# Nanobody design against a TonB C-terminal domain-containing protein

The nanobody covers a surface made of a short helix, the loop that follows it and a patch of strands. The target is a TonB C-terminal domain-containing protein from a marine metagenome. All structures and binding effects here are computed, and only experiments could confirm them.

Target: MLNVRKFSIIKTSLFFLVFIPSLIKPQQRSFKDDKGIYLACEKMPEIKGGLKTIASMIKYPPKAKKEKVQGMVYVQFIVDEKGKVSSEKVIRSLGAGCDEEALRVVSGLKIKPGYDKGVPVKVKMTLPFRFKL

Starting nanobody: QVQLVESGGGLVQAGGSLRLSCVVSGSISSIIIMGWYRQAPGKQRELVAAINRRGEIFYVDSVKGRFTISKDNAKKTVYLQMNSLKPEDTADYFCNLYSDDYPPGNVWGQGTQVTVSS

Predicted complex (target, then binder):
Amino acid sequence: MLNVRKFSIIKTSLFFLVFIPSLIKPQQRSFKDDKGIYLACEKMPEIKGGLKTIASMIKYPPKAKKEKVQGMVYVQFIVDEKGKVSSEKVIRSLGAGCDEEALRVVSGLKIKPGYDKGVPVKVKMTLPFRFKL
Amino acid sequence: QVQLVESGGGLVQAGGSLRLSCVVSGSISSIIIMGWYRQAPGKQRELVAAINRRGEIFYVDSVKGRFTISKDNAKKTVYLQMNSLKPEDTADYFCNLYSDDYPPGNVWGQGTQVTVSS
Repeated sequence: MLNVRKFSIIKTSLFFLVFIPSLIKPQQRSFKDDKGIYLACEKMPEIKGGLKTIASMIKYPPKAKKEKVQGMVYVQFIVDEKGKVSSEKVIRSLGAGCDEEALRVVSGLKIKPGYDKGVPVKVKMTLPFRFKL
Repeated sequence: QVQLVESGGGLVQAGGSLRLSCVVSGSISSIIIMGWYRQAPGKQRELVAAINRRGEIFYVDSVKGRFTISKDNAKKTVYLQMNSLKPEDTADYFCNLYSDDYPPGNVWGQGTQVTVSS
């Protein structure tokens, strides 16, 4: 009777060893959207000159200046494996020419590509563009 | 106005520990990734650890077994427990989150310096 429980415990322990969590842990070093484009990766894309340089690139649209339009434009885009910007989209609009100015600035950015596992990857980025008089 | 405010950085001897905290303030919706990045002088900013909405966790290989990311959703806070610190862990540490709603995209903190002396 005592040996039956000991044998049962050993059998249960052996089955437990087949499921070693470390063998099936996520090997992902980054996180992706539903289309497989990176949202976070080991080295994120870097805008040459940094985010502060963007403010100096903005030219206030004459219509927005005249009408005192202020606020934020958000532009989403993809940085490809060569650092090239594509799929630029205004996802939060301000109007009065500000959307077009934000798109112009994004298209002119020089960007170092993102990297994951030492390999350049496509990364989705969203940048805020502040229009303040 | 969304802000990420890091704290817990400082000077520590090799082998020591630090706990970084990042508090999210302001109106934010739909956080899907929170994480920690670091940047040493002259280097590209690199991911250290991240946690997504489903609780999946990533660590860069150089910190596995030494660093632990965790979050407290009620406090809108993400933590980085850093143990067995090495001089090569010296960097400016940045909190980051990704939102797919408001504010859309990545939000960064201003960073907290970690210096590990040999």

Numbering is sequential along each chain, not an antibody scheme, and residues are the nanobody's unless marked as the target's.

## Step 1: N52D, Y98F, Y102R, P104R

Together, N52D, Y98F, Y102R and P104R are predicted to destabilize the complex greatly. Originally, N52 in CDR2 meets target F31, while in CDR3 Y98 meets target L39, Y102 target R92, and P104 target Y74, I91 and T126. The variant cannot be placed reliably. Two arginines near target R92 might be repelled, but no change is isolated.

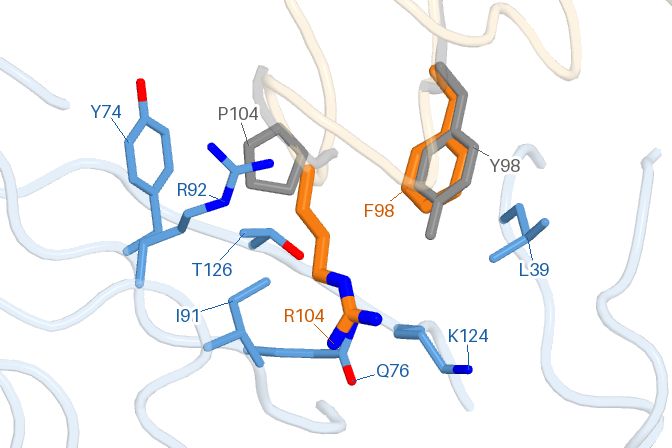
P104R and Y98F laid onto the earlier pose near target L39, Y74 and I91, with old side chains gray, new ones orange and target residues blue. Here and below, any dashes link polar atoms that lie close in one sampled model; the discussion ignores those that don't recur across predictions.

## Step 2: Y102K, P104S

With Y102K and P104S, predicted affinity decreases sharply. K102 loses the contact with target R92, and S104 only grazes target Q76 and I91. Both changes replace a ring with a polar side chain, which probably covers the strands poorly.

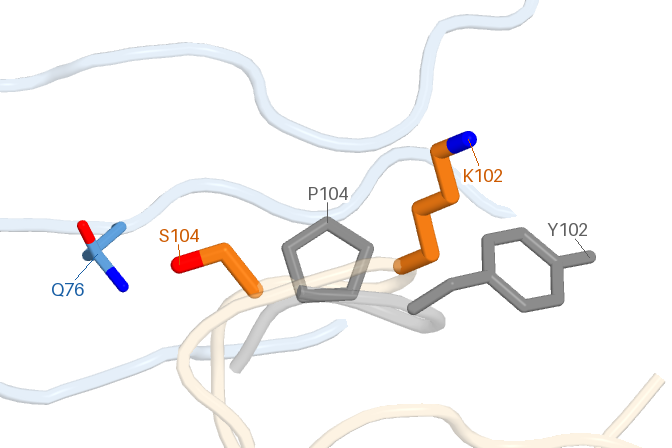
P104S and Y102K near target Q76, with the old binder laid onto the new pose.

## Step 3: Y102V

Y102V alone is predicted to destabilize the complex. Tyrosine rests against target R92, whereas valine hardly reaches it. An aromatic ring likely offers arginine a broader surface to lie on.

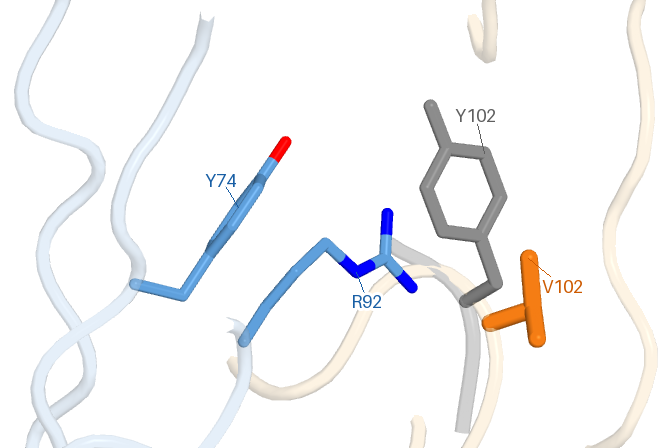
Y102V beside target Y74 and R92.

## Step 4: I33Y

Predicted affinity decreases with I33Y in CDR1. Isoleucine sits against target F31 and L39; tyrosine touches target F31 and A40 and hydrogen-bonds to the backbone of target L39. Framework Q44 and R45 gain contacts, while F58 loses target E42. The contacts do not clearly explain the decrease.

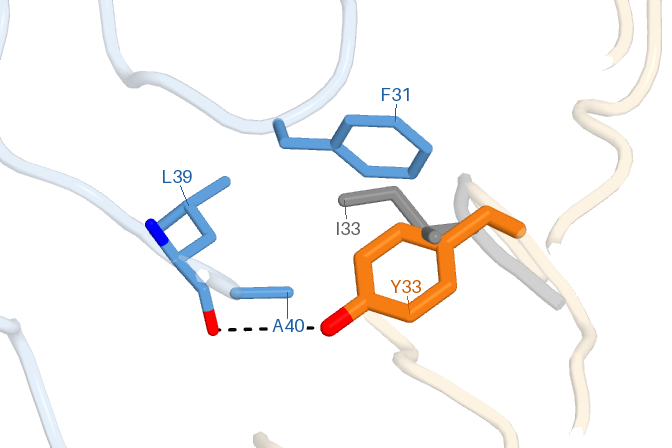
I33Y among target F31, L39 and A40.

## Step 5: I33M, Y98S, Y102K, G105N

Combining I33M, Y98S, Y102K and G105N brings a large decrease in predicted affinity. The first three positions previously touched target F31, L39 and R92, and G105 skimmed target T126. No dependable pose emerges, so the loss of two aromatic rings is only a possible cause.

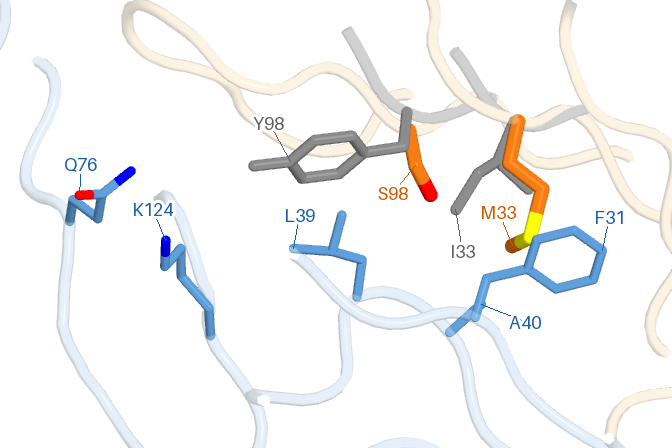
I33M and Y98S laid onto the earlier pose near target F31, L39 and A40.

## Step 6: I33L, F58Y, Y59L, D101N

The set I33L, F58Y, Y59L and D101N is predicted to destabilize the complex. L33 keeps target F31 but loses target L39. In CDR2, Y58 trades some packing for hydrogen bonds to target E42 and K117, and position 59 stays out of contact. N101 in CDR3 replaces a salt bridge to target R92 with a hydrogen bond. The lost packing and charge pairing may outweigh the new bonds.

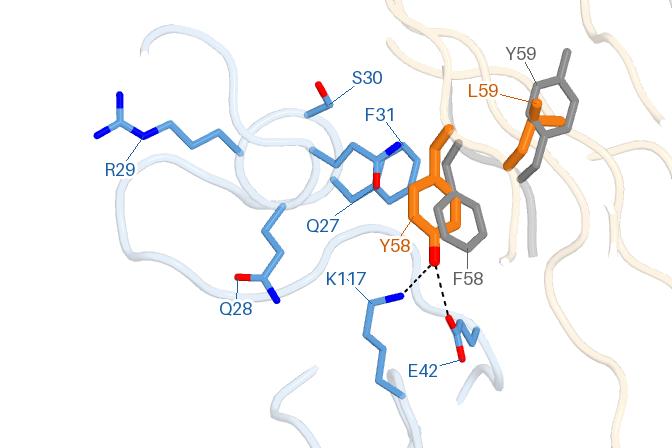
F58Y and Y59L near target Q28, F31, E42 and K117.

## Step 7: N52S

N52S leaves predicted affinity about the same. Serine touches target F31 as asparagine does, suggesting that the amide is dispensable. The starting design remains the running best.

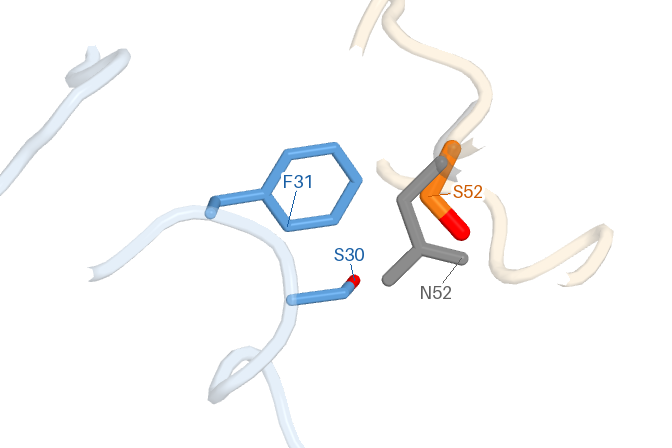
N52S beside target S30 and F31.

## Step 8: N106H

N106H in CDR3 is predicted to stabilize the complex and enters the running best. Asparagine only brushes target L39 and M44. Histidine hydrogen-bonds to the backbone of target L39 and lies against target M44. Its polar ring seems suited to a site where exposed backbone adjoins a nonpolar side chain.

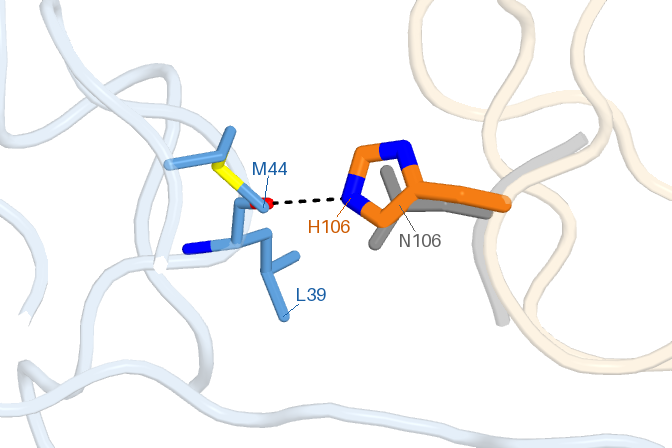
N106H beside target L39 and M44.

## Step 9: I51F, Y59F

Adding I51F and Y59F in CDR2 decreases predicted affinity. Position 51 still only grazes target F31, and position 59 loses a faint contact with target Q27. Framework hydrogen bonds also rearrange. Neither new side chain adds packing, but the cause of the decrease is unclear.

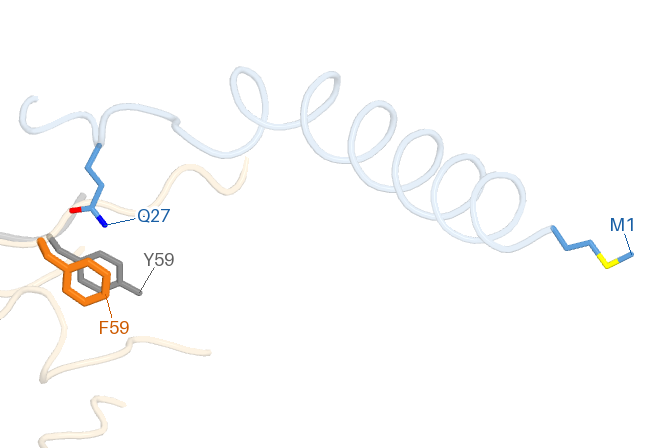
Y59F near target M1 and Q27.

## Step 10: E56K, G105D

E56K with G105D is predicted to destabilize the complex severely. In CDR2, K56 touches target S30 without glutamate's hydrogen bond. D105 presses on target T126, which glycine only skimmed. The pose shifts, separating N52 from target F31 and P104 from target T126. Either the lost bond or crowding at 105 could be responsible.

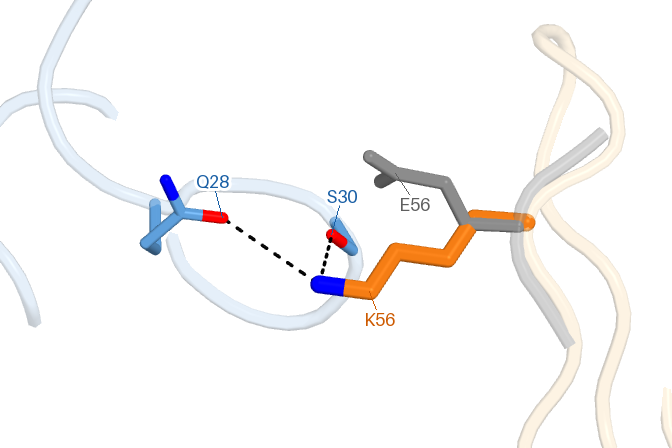
E56K near target Q28 and S30, with the old binder laid onto the new pose.

## Step 11: N52S, Y98A, P104A, G105E

Predicted affinity decreases steeply with N52S, Y98A, P104A and G105E. The variant has no trustworthy pose. Since N52S alone was neutral, suspicion falls on CDR3, where alanines offer less surface to target L39, Y74 and I91, and glutamate adds bulk near target T126.

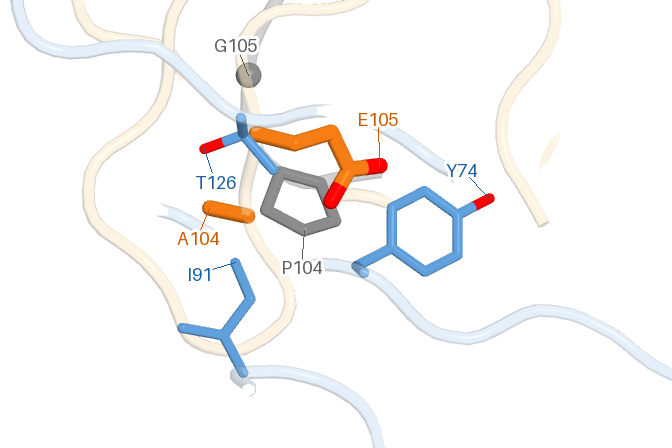
P104A and G105E near target Y74, I91 and T126.

## Step 12: Y102V

Y102V, now alongside H106, is again predicted to destabilize the complex. Valine makes no lasting contact with target R92, and neighboring P103 leaves target Y74. Tyrosine may therefore also help position the loop.

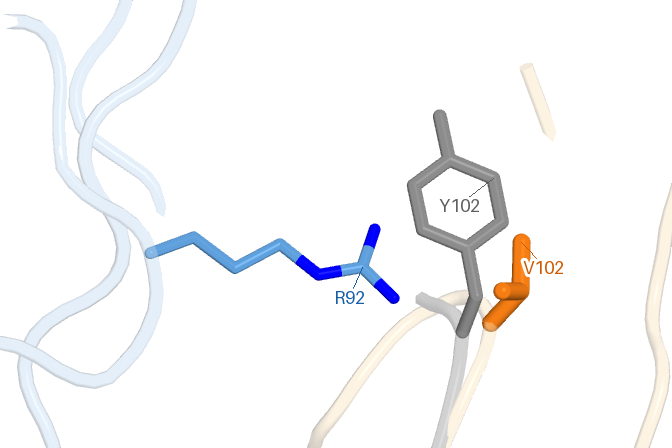
Y102V near target R92.

## Step 13: I57Y, Y102M

With I57Y and Y102M, predicted affinity decreases. Position 57 in CDR2 loses its marginal contact with target Q27, and M102 scarcely meets target R92. A flexible chain appears to be a poor substitute for the ring, though I57Y may contribute.

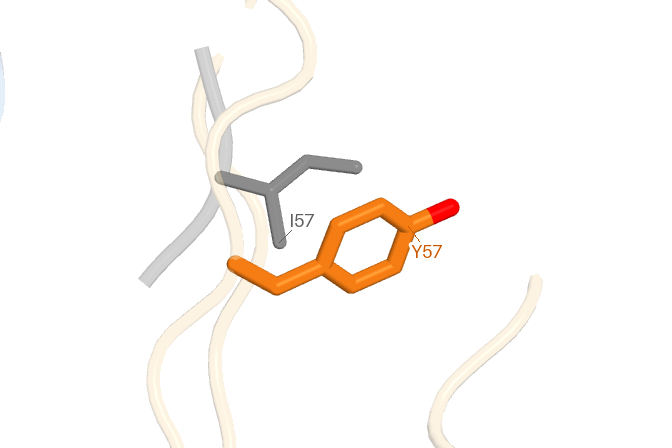
I57Y, with no target residue close enough to be drawn.

## Step 14: I51V

I51V has little effect on predicted affinity and is not kept. Both side chains make only glancing contact with target F31, so trimming one carbon probably matters little to the interface.

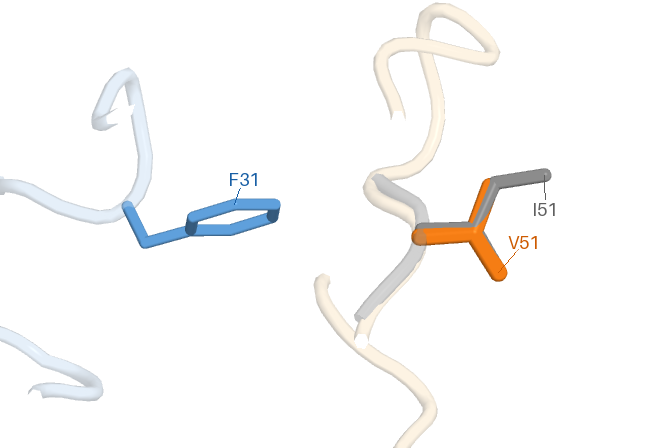
I51V near target F31.

## Step 15: S30D, I31T, D101G, Y102W

S30D, I31T, D101G and Y102W are jointly predicted to destabilize the complex. In this comparison, CDR1 positions 30 and 31 and CDR3 position 101 lack stable contacts before and after. W102 keeps target R92 and adds target Y74, but P103 loses target Y74 and P104 loses target T126. The larger ring may displace its neighbors.

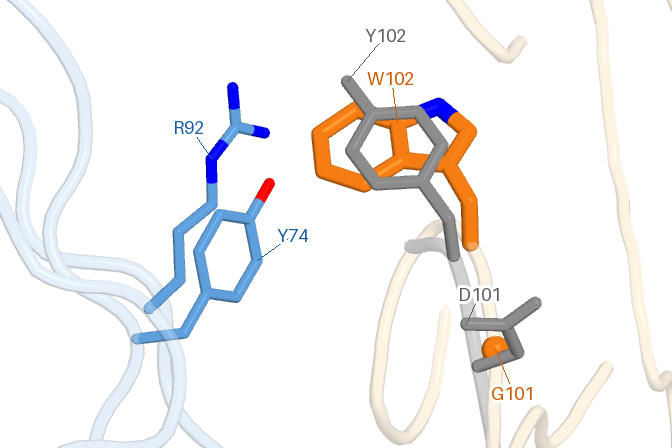
Y102W and D101G near target Y74 and R92.

## Step 16: E56D, F58W

Predicted affinity increases with E56D and F58W, and both join H106 in the running best. D56 keeps a hydrogen bond to target S30 and now also nestles against it. W58 retains target F31 and E42 but gives up target Q27 and Q28, and two framework hydrogen bonds disappear. A closer fit of the shorter acid or the broader ring may compensate, though the contacts do not settle this.

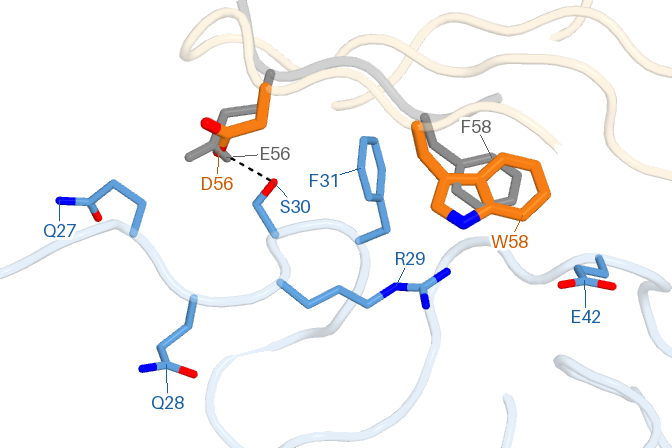
F58W and E56D near target Q28, S30, F31 and E42.

## Step 17: I31V, N52G, I57T, W58R

Together, I31V, N52G, I57T and W58R are predicted to stabilize the complex, and all are kept. R58 still lies against target F31, adds target Q28 and forms salt bridges with target E42 and D116, despite the nearby positive charge of target K117. G52 gives up asparagine's packing on target F31 and its hydrogen bond to the backbone of target S30. Position 57 remains marginal, and position 31 stays clear of the target. The salt bridges are a plausible source of the gain, but W58R is not tested alone.

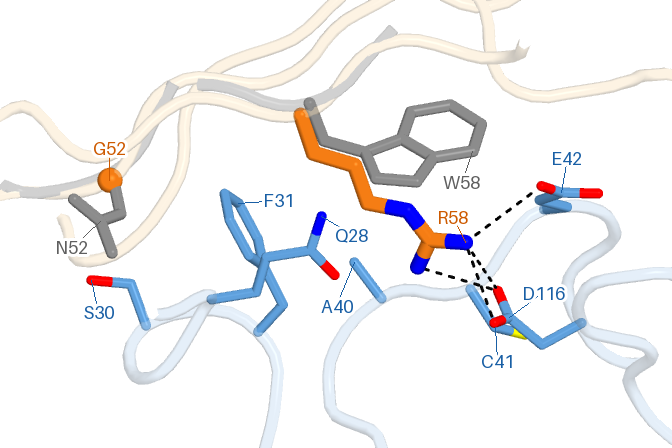
W58R and N52G near target S30, F31, E42 and D116.

## N106H, E56D, I31V, N52G, I57T and F58R together

The overall best design carries these changes, with a large increase in predicted affinity over the start and a confidently modelled interface.

Final nanobody: QVQLVESGGGLVQAGGSLRLSCVVSGSISSVIIMGWYRQAPGKQRELVAAIGRRGDTRYVDSVKGRFTISKDNAKKTVYLQMNSLKPEDTADYFCNLYSDDYPPGHVWGQGTQVTVSS

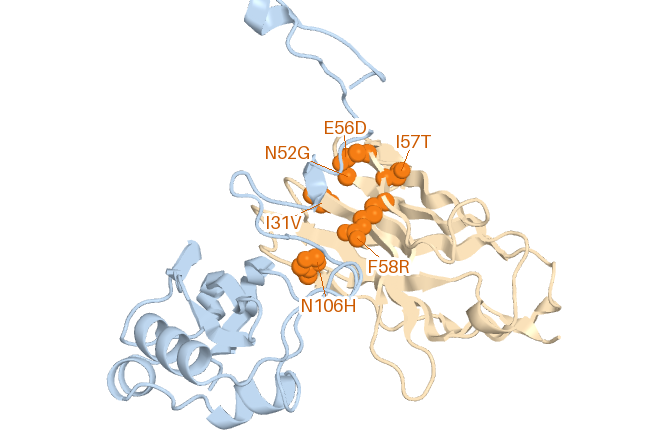
The whole final complex, with the target pale blue, the binder pale orange and side chains that differ from the start as orange spheres.

## What this target wants from a binder

Around the target's helix, the predictions favor isoleucine at 33, spanning target F31 and L39, and an acid at 56 that hydrogen-bonds to target S30. At 58 they favor arginine, which combines packing with charge pairing to target E42 and D116, although the evidence for 56 and 58 comes from combined changes. Position 52 tolerates small residues.

Along the target's loop, histidine at 106 is the only change that increases predicted affinity when tried alone. Y98 covers target L39, and the unchanged framework residues Y37, Q44 and L47 line the rest of that loop.

On the strands, the predictions favor keeping D101 paired with target R92 and P104 against target Y74, I91 and T126. They also favor tyrosine at 102, even though its contact with target R92 is not prominent in the final model. They argue against valine at 102, tyrosine at 33, and combinations that replace Y98, P104 or G105, all of which lower predicted affinity.